Q: How does the starting design, a 71-residue minibinder, sit on its target, the PhzC-PhzF family isomerase yddE from Pseudomonadota?

Target: MQALGNEYLLDLPCIEPEHSTELPPCIVPLFLDNAVNHFKNFENVFIQLASEQEVRTYQPDLNTLAQLGPVGVVITATGETYDFISRYFAPGAGIPEDPVTGSIHATLVPYWAEKLGKRCLSAFQASSRGGILQCELQEDRVLIKGKAATFMKAEIYLPD

Starting design: GPDYGVNVEYEDVFKDEKEYKRIRKQAEKMLKELIKELLKERKKNKKKKKKRYTAEFPVFGDTLYMKRFDN

Predicted complex (target, then binder):
Amino acid sequence: MQALGNEYLLDLPCIEPEHSTELPPCIVPLFLDNAVNHFKNFENVFIQLASEQEVRTYQPDLNTLAQLGPVGVVITATGETYDFISRYFAPGAGIPEDPVTGSIHATLVPYWAEKLGKRCLSAFQASSRGGILQCELQEDRVLIKGKAATFMKAEIYLPD
Amino acid sequence: GPDYGVNVEYEDVFKDEKEYKRIRKQAEKMLKELIKELLKERKKNKKKKKKRYTAEFPVFGDTLYMKRFDN
């Protein structure tokens, strides 16, 4: 990872979406009427909804989603301002810090690059803070640039 | 005198109290480890070295990072 001021660049392996004819049965009722498409990778199930508004207003049934254990659920759609938007839920796993954020875009970017016919994509991640991401698909890599927020600053004084 | 002094400032960048508590614990652990390393480096090189350090702990996505500034 590379930092440029308050911007961070992640360089991730591209993880191609796996298209499946089956959602895990326990979550089928949650998305029966509003999923446009679905796919997965080794960690997460991805569900495309019809609109950005559906992604933003979705109210997760956390108890039902927790039945997936460590597997998370990503909801995503084309965006009105950005190329796509996403939200991520992994209540059964407690959210793993590194793989959760990285791996969802390692798969979302190739998916949306194909659907939208572009290799450079703007995205909005509606996680706990929300954030704008600039993404680029380069062969087997996904480059993600975003702004970090400084959570804690420490000044340390060593004695003489 | 004391082995070290530290001043910490927090920015409330989380909407979720559980996430805040988890990241705070992680950041404080990372700070504690940094201080141990700084004290170890100072013992290893006893000639007067830098006495003041700044560290920042940015969050990108759900990941916490550390930047050390050795001025």

A: All structures and binding outcomes here are computed rather than measured. The binder's first two strands flank the target's C-terminal strand, forming backbone hydrogen bonds from target Ala149 to Leu158. Its helix covers target Phe151, Met152 and Ile156, while binder Phe60 nestles among target Tyr8, Leu10 and Leu133. Each step modifies the incumbent, the best design so far.

Q: The first substitutions are L34A and Y53F. Binder Leu34 touches target Ile156, and binder Tyr53 lies against target Leu158. What happens?

A: Predicted binding is about the same, so the starting design stays. Ala34 loses that contact, while Phe53 keeps the tyrosine's interactions, suggesting the hydroxyl is dispensable.

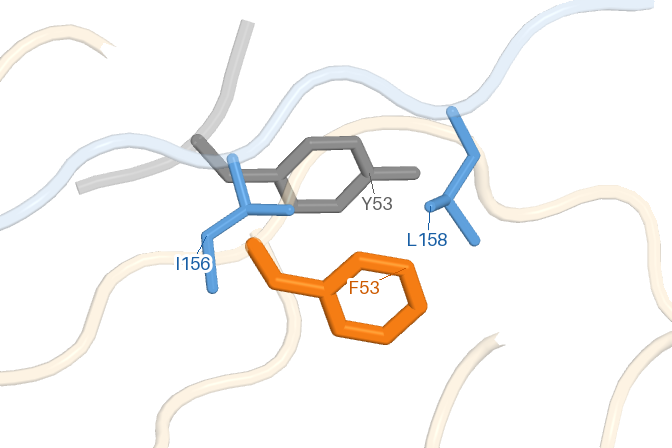
Y53F beside target Ile156 and Leu158, with the old side chain gray, the new one orange and target residues blue. In every panel, a dashed line is a polar contact in that particular model; the text follows the consensus of the predictions, so the two can differ.

Q: What about Q26E and K51S? Binder Gln26 hydrogen-bonds to target Glu97, and binder Lys51 forms a salt bridge with target Asp160.

A: The predicted effect is neutral, and neither is kept. Both interactions disappear, though Ser51 retains a backbone bond to target Leu158. These polar contacts seem to add little.

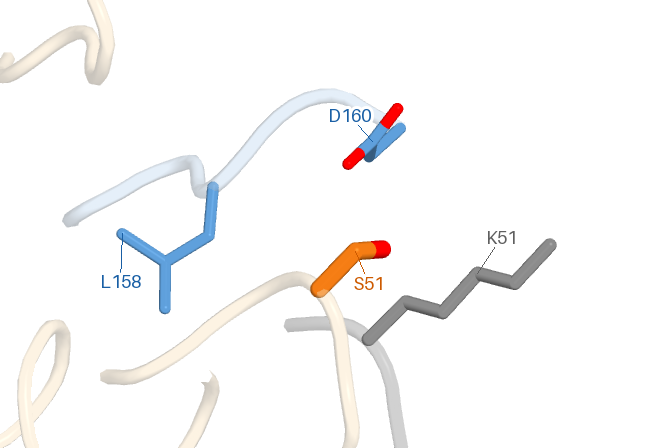
K51S near target Leu158 and Asp160.

Q: And P58I with T63E? Binder Pro58, in strand two, contacts target Tyr8; binder Thr63, in strand three, grazes target Glu97 and Asp98.

A: This step is expected to enhance affinity greatly and gives a new incumbent. Ile58 still meets target Tyr8. Glu63 hydrogen-bonds to the backbone of target Gly102 and Ser103, and to that serine's hydroxyl. A carboxylate plausibly suits the exposed amides where this helix begins, though the step cannot separate the two substitutions.

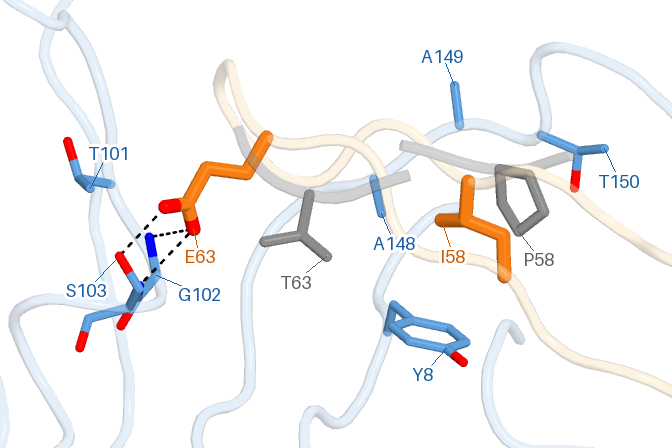
P58I and T63E with target Tyr8, Gly102, Ser103 and their neighbours.

Q: How do I58A and D62N fare? Binder Ile58 touches target Tyr8. In the binder's loop, Asp62 bonds to target Val100's backbone but sits near the like-charged target Asp98.

A: They are predicted to impair binding and are dropped. Ala58 still reaches target Tyr8, while Asn62 shifts toward target Ile95 and Asp98. Losing the bonds to target Val100 may outweigh any relief from repulsion.

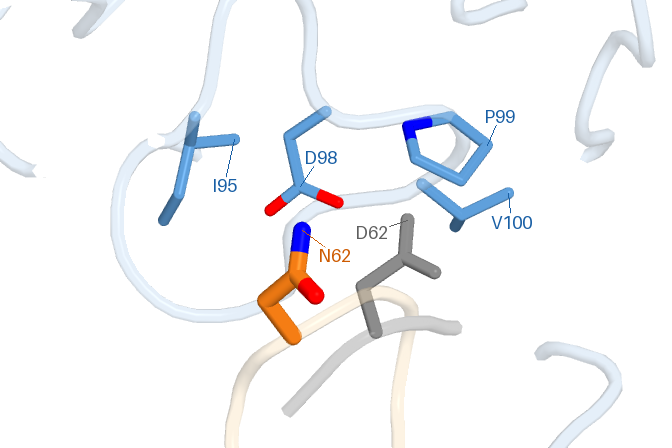
D62N among target Ile95, Asp98, Pro99 and Val100.

Q: What follows from F57S and F60L? Binder Phe57 rests on target Met152, and binder Phe60 fills the pocket lined by target Tyr8, Leu10 and Leu133.

A: The predicted effect is negative, so the incumbent stands. Ser57 preserves the strand pairing, but Leu60 leaves the pocket for target Val100 and Thr101. Vacating that hydrophobic site is a likely cost.

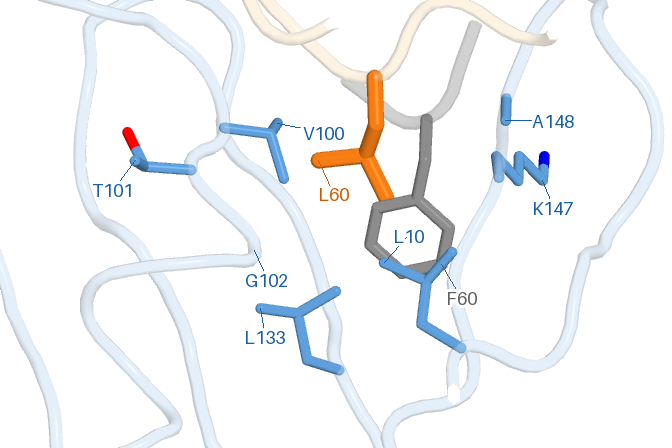
F60L with target Leu10, Val100, Thr101 and Leu133.

Q: Next come G5R and E56L. Binder Gly5 pairs with target Tyr157 through its backbone, and binder Glu56 touches target Thr150 and Lys153. What is the result?

A: The pair is predicted to improve binding, and both are carried forward. Arg5 adds side-chain packing against target Tyr157, while Leu56 stays against target Lys153. Extra buried surface at either position could explain the gain.

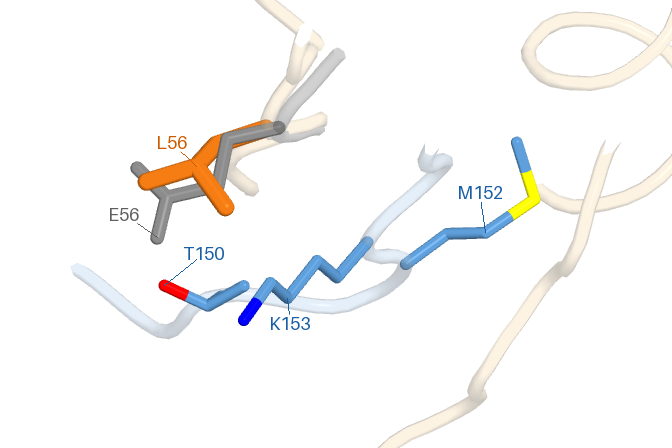
E56L beside target Thr150, Met152 and Lys153.

Q: What of V13I and F60M? Binder Val13 contacts target Ala149 and Phe151, while binder Phe60 occupies its pocket.

A: They are expected to reduce affinity sharply and are discarded. Ile13 keeps the valine's partners. Met60 remains in the pocket but loses target Gly102, Ile144 and Lys145, so a flexible chain may fill it less well than a ring.

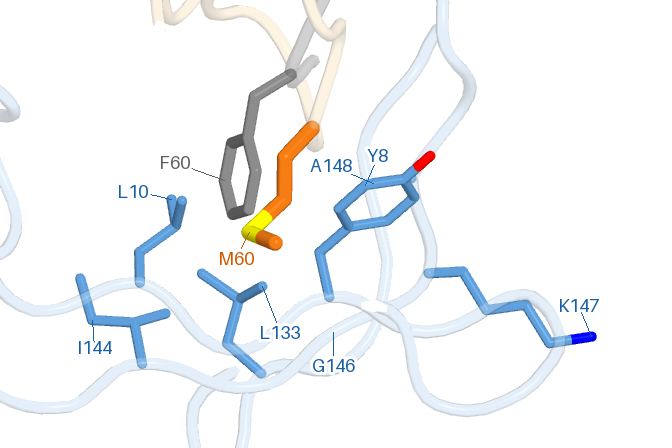
F60M among target Tyr8, Leu10, Leu133 and Ile144.

Q: Binder Arg24 leans on target Phe151, and binder Arg52 on target Tyr157. Do R24K and R52K matter?

A: Expected affinity hardly moves, and the arginines stay. Both lysines keep those contacts. Lys52 adds a salt bridge to target Glu155, perhaps too exposed to water to count for much.

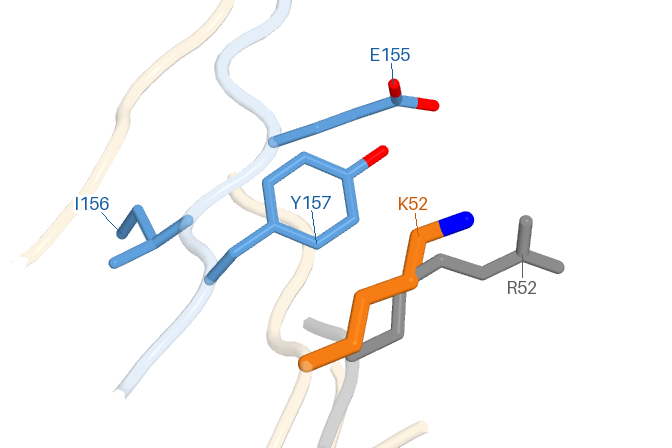
R52K near target Glu155, Ile156 and Tyr157.

Q: And I35G with E63Q? Binder Ile35 covers target Ile156, while binder Glu63 bonds to target Gly102 and Ser103.

A: This step is predicted to impair binding and is not kept. Gly35 loses the packing, and Gln63 keeps a hydrogen bond to target Gly102 but none to Ser103. Glycine also tends to destabilize helices, so either substitution could be responsible.

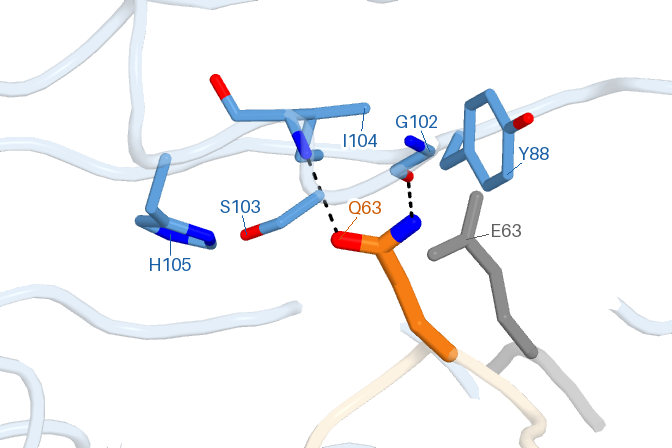
E63Q near target Tyr88, Gly102 and Ser103, with the old binder laid onto the new pose.

Q: What about D3L and K50L? In binder loops, Asp3 only brushes target Pro159, and Lys50 target Leu158.

A: No real change in binding is predicted, so the incumbent remains. Leu3 makes glancing contact and Leu50 nothing lasting, probably leaving little hydrophobic surface buried.

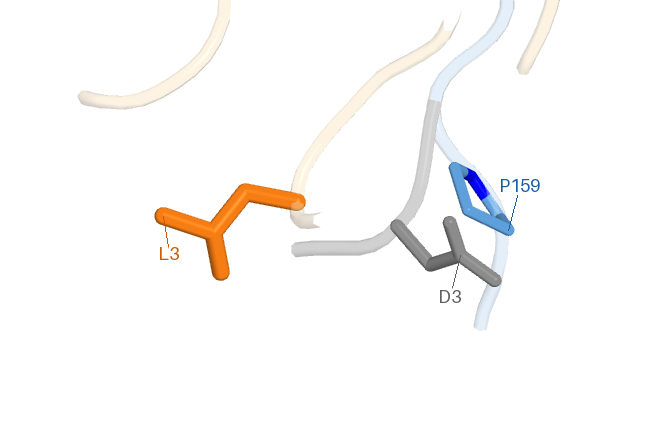
D3L beside target Pro159.

Q: How about Y10N and E63L? Binder Tyr10 lies over target Phe151 and Met152, and binder Glu63 bonds to the start of the target helix.

A: The predicted effect is neutral, and neither is adopted. Asn10 largely withdraws, while Leu63 trades hydrogen bonds for packing against target Pro99 and Gly102. A new salt bridge between binder Glu19 and target Arg129 may help compensate.

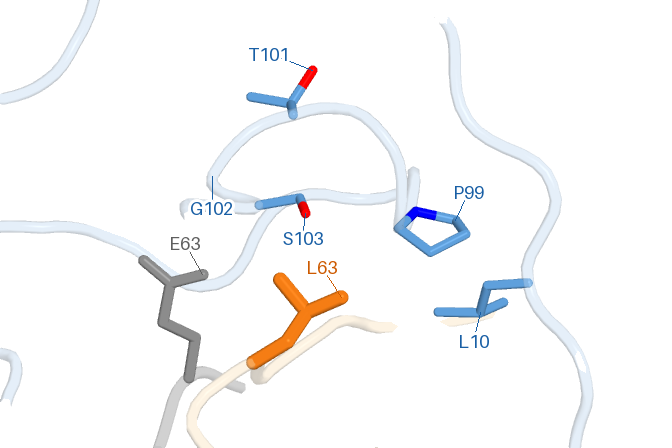
E63L near target Pro99, Gly102 and Ser103, with the old binder overlaid on the new pose.

Q: What do F57M and D62S do? Binder Phe57 contacts target Met152. Binder Asp62 bonds to target Val100 and forms a salt bridge with target Arg129, still close to target Asp98.

A: Together they are expected to enhance affinity, and both enter the incumbent. Met57 keeps the same contacts. Ser62 gives up the salt bridge but holds target Val100 and hydrogen-bonds to target Asp98. Removing repulsion while preserving the loop's grip is a plausible reason, although Met57 may contribute.

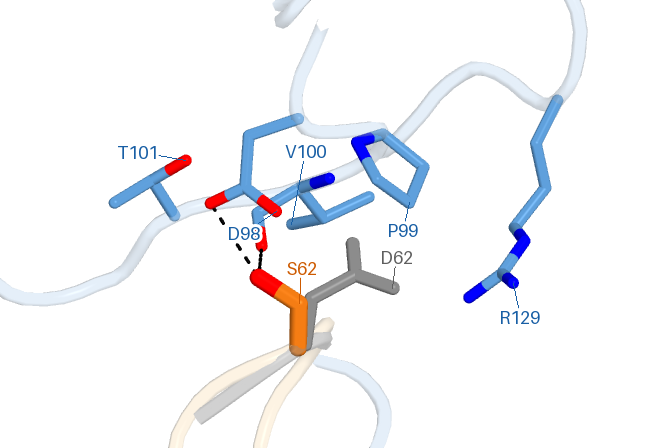
D62S among target Asp98, Pro99, Val100 and Arg129.

Q: Binder Glu11 lies along target Thr150 and Phe151, and binder Lys51 pairs with target Asp160. What comes of E11Q and K51A?

A: Predicted affinity stays level, so neither is retained. Both side-chain contacts go, but the backbone bonds to target Phe151 and Leu158 persist and may be what matters here.

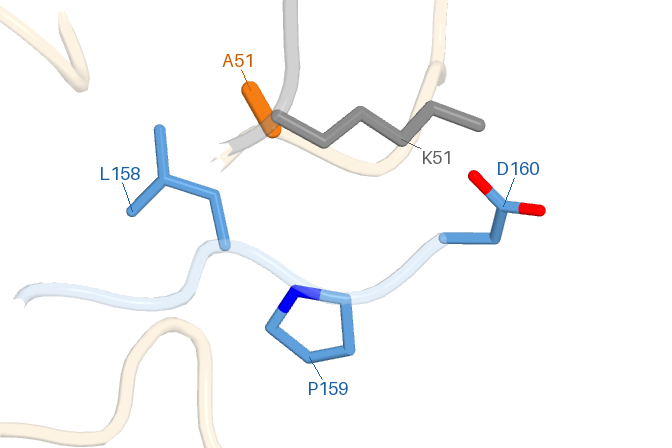
K51A beside target Leu158, Pro159 and Asp160.

Q: And E11G, at that same glutamate, with R42K? Binder Arg42 touches target Leu158 and Asp160 and bonds to target Pro159's backbone.

A: Binding is predicted to be much the same, and the incumbent holds. Lys42 reproduces the arginine's contacts and Gly11 maintains strand pairing, which probably explains the tolerance.

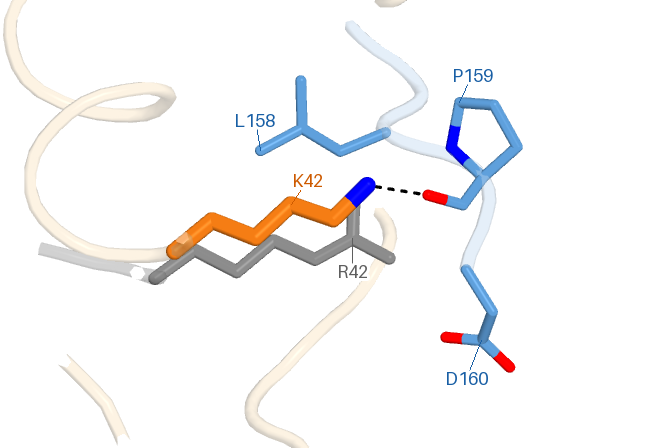
R42K with target Leu158, Pro159 and Asp160.

Q: What if E11Q comes with R5K? Binder Glu11 meets target Thr150 and Phe151, and binder Arg5 rests against target Tyr157.

A: The predicted effect is again neutral, and both are set aside. Gln11 keeps its contacts this time. Lys5 retains only the backbone bond, suggesting the arginine's packing is not essential.

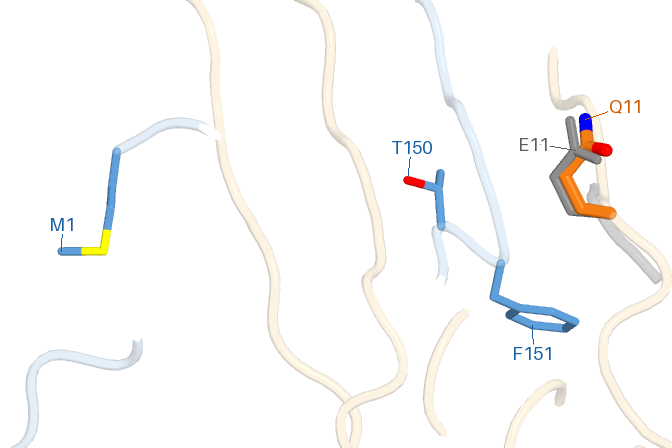
E11Q near target Met1, Thr150 and Phe151.

Q: How do G61M and S62N turn out? Binder Gly61 skims target Val100, Arg129 and Lys147, while binder Ser62 bonds to target Asp98 and Val100.

A: They are predicted to impair binding severely and are rejected. Met61 reaches target His105, Leu133 and Ile144, but Asn62 loses the serine's hydrogen bonds, and binder Glu63 loses its bond to target Gly102. Added bulk may displace the loop, though asparagine at 62 also accompanies an earlier predicted loss.

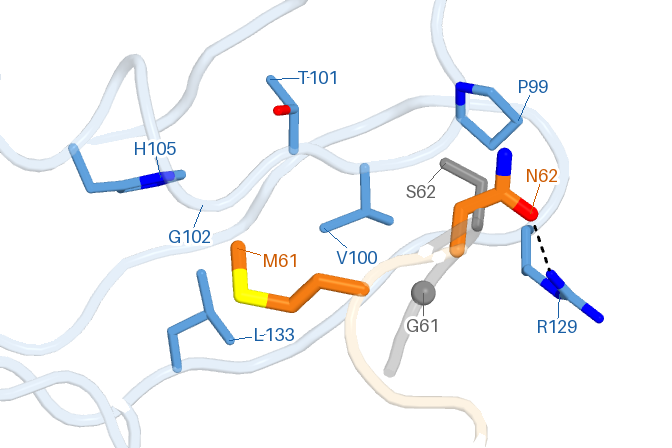
G61M and S62N among target Pro99, Val100, His105 and Leu133.

Q: What about R42K with I58P, which restores the proline? Binder Arg42 contacts the target's tail, and binder Ile58 target Tyr8.

A: Expected affinity is essentially unchanged, and the incumbent stays. Lys42 still bonds to target Pro159, and Pro58 touches target Tyr8. This hints that T63E supplies most of the gain it shares with P58I.

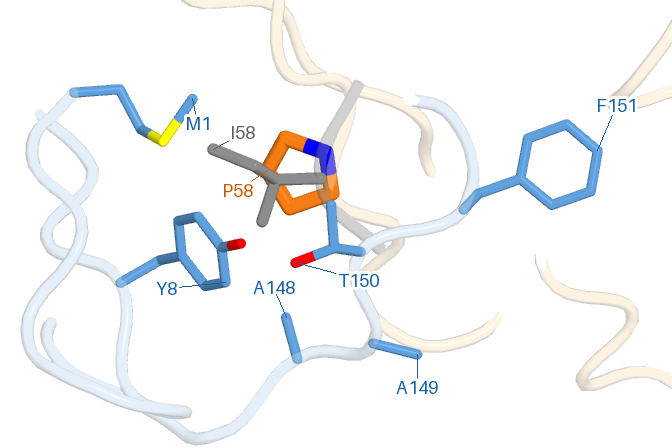
I58P beside target Tyr8, Ala148 and Ala149.

Q: And F60I with E63N? Binder Phe60 sits in the pocket, and binder Glu63 bonds to target Gly102 and Ser103.

A: The predicted effect is strongly negative, so both are dropped. Ile60 reaches only target Tyr8 and Ala148, and Asn63 scarcely meets the target. Both side chains may be too short for their sites.

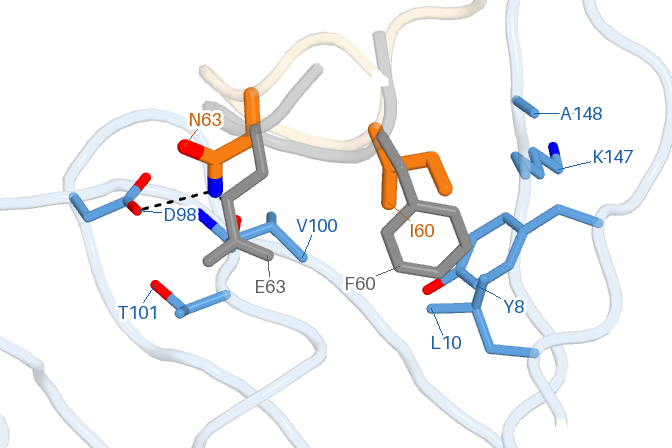
F60I and E63N with target Tyr8, Val100, Thr101 and Ala148.

Q: What happens with R5K and G61A? Binder Arg5 lies against target Tyr157, and binder Gly61 makes only faint contact around target Val100.

A: This step is expected to reduce affinity greatly and is not kept. Lys5 loses its packing, Ala61 presses against target Val100 and Thr101, and binder Ser62 loses its bond to target Asp98. Since R5K appears tolerated alongside E11Q, alanine is the likelier cause, perhaps because this turn needs glycine's small size or backbone freedom.

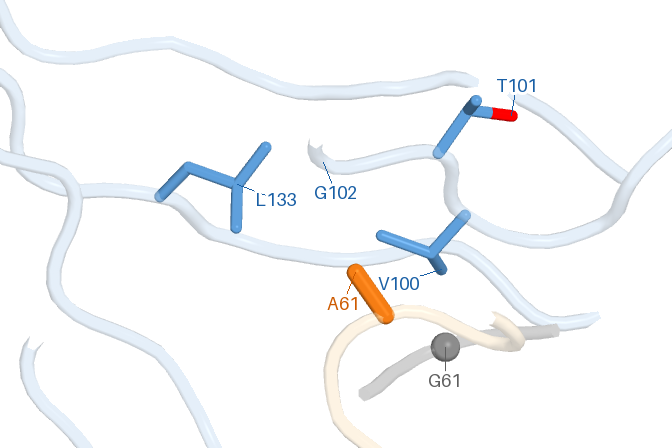
G61A near target Val100, Thr101, Gly102 and Leu133.

Q: Which design is best overall?

A: The incumbent carrying G5R, E56L, F57M, P58I, D62S and T63E. It is predicted to bind far better than the start, and its interface is modelled with confidence.

Its sequence is: GPDYRVNVEYEDVFKDEKEYKRIRKQAEKMLKELIKELLKERKKNKKKKKKRYTALMIVFGSELYMKRFDN

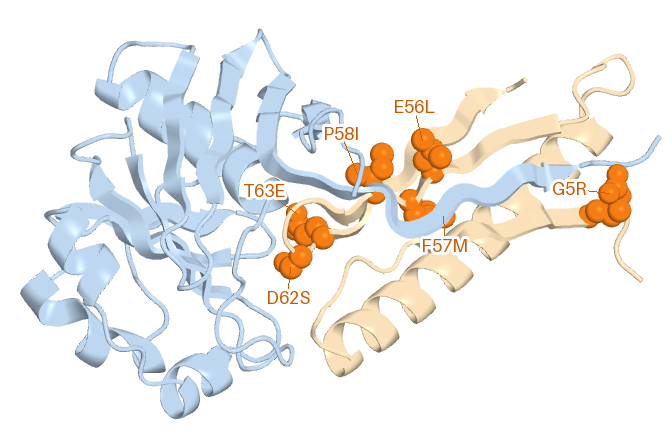
The whole final complex, with the target pale blue, the binder pale orange and side chains that differ from the start as orange spheres.

Q: What does this target want from a binder?

A: The predictions favor backbone pairing along both sides of the target's C-terminal strand, with hydrophobic cover over target Phe151, Met152 and Ile156. Most of the sensitivity appears at binder positions 60 to 63, although paired substitutions leave individual credit uncertain.

There, the predictions favor phenylalanine at 60 to fill the pocket, glycine at 61, and a small, uncharged hydrogen-bonding residue, serine, at 62. Glutamate at 63 suits the start of the target helix, though leucine is tolerated in one pairing. They disfavor aliphatic replacements at 60, a side chain at 61, asparagine at 62, and possibly amides at 63 or glycine at helix position 35. Making or breaking salt bridges near the target's C-terminus does little for predicted affinity.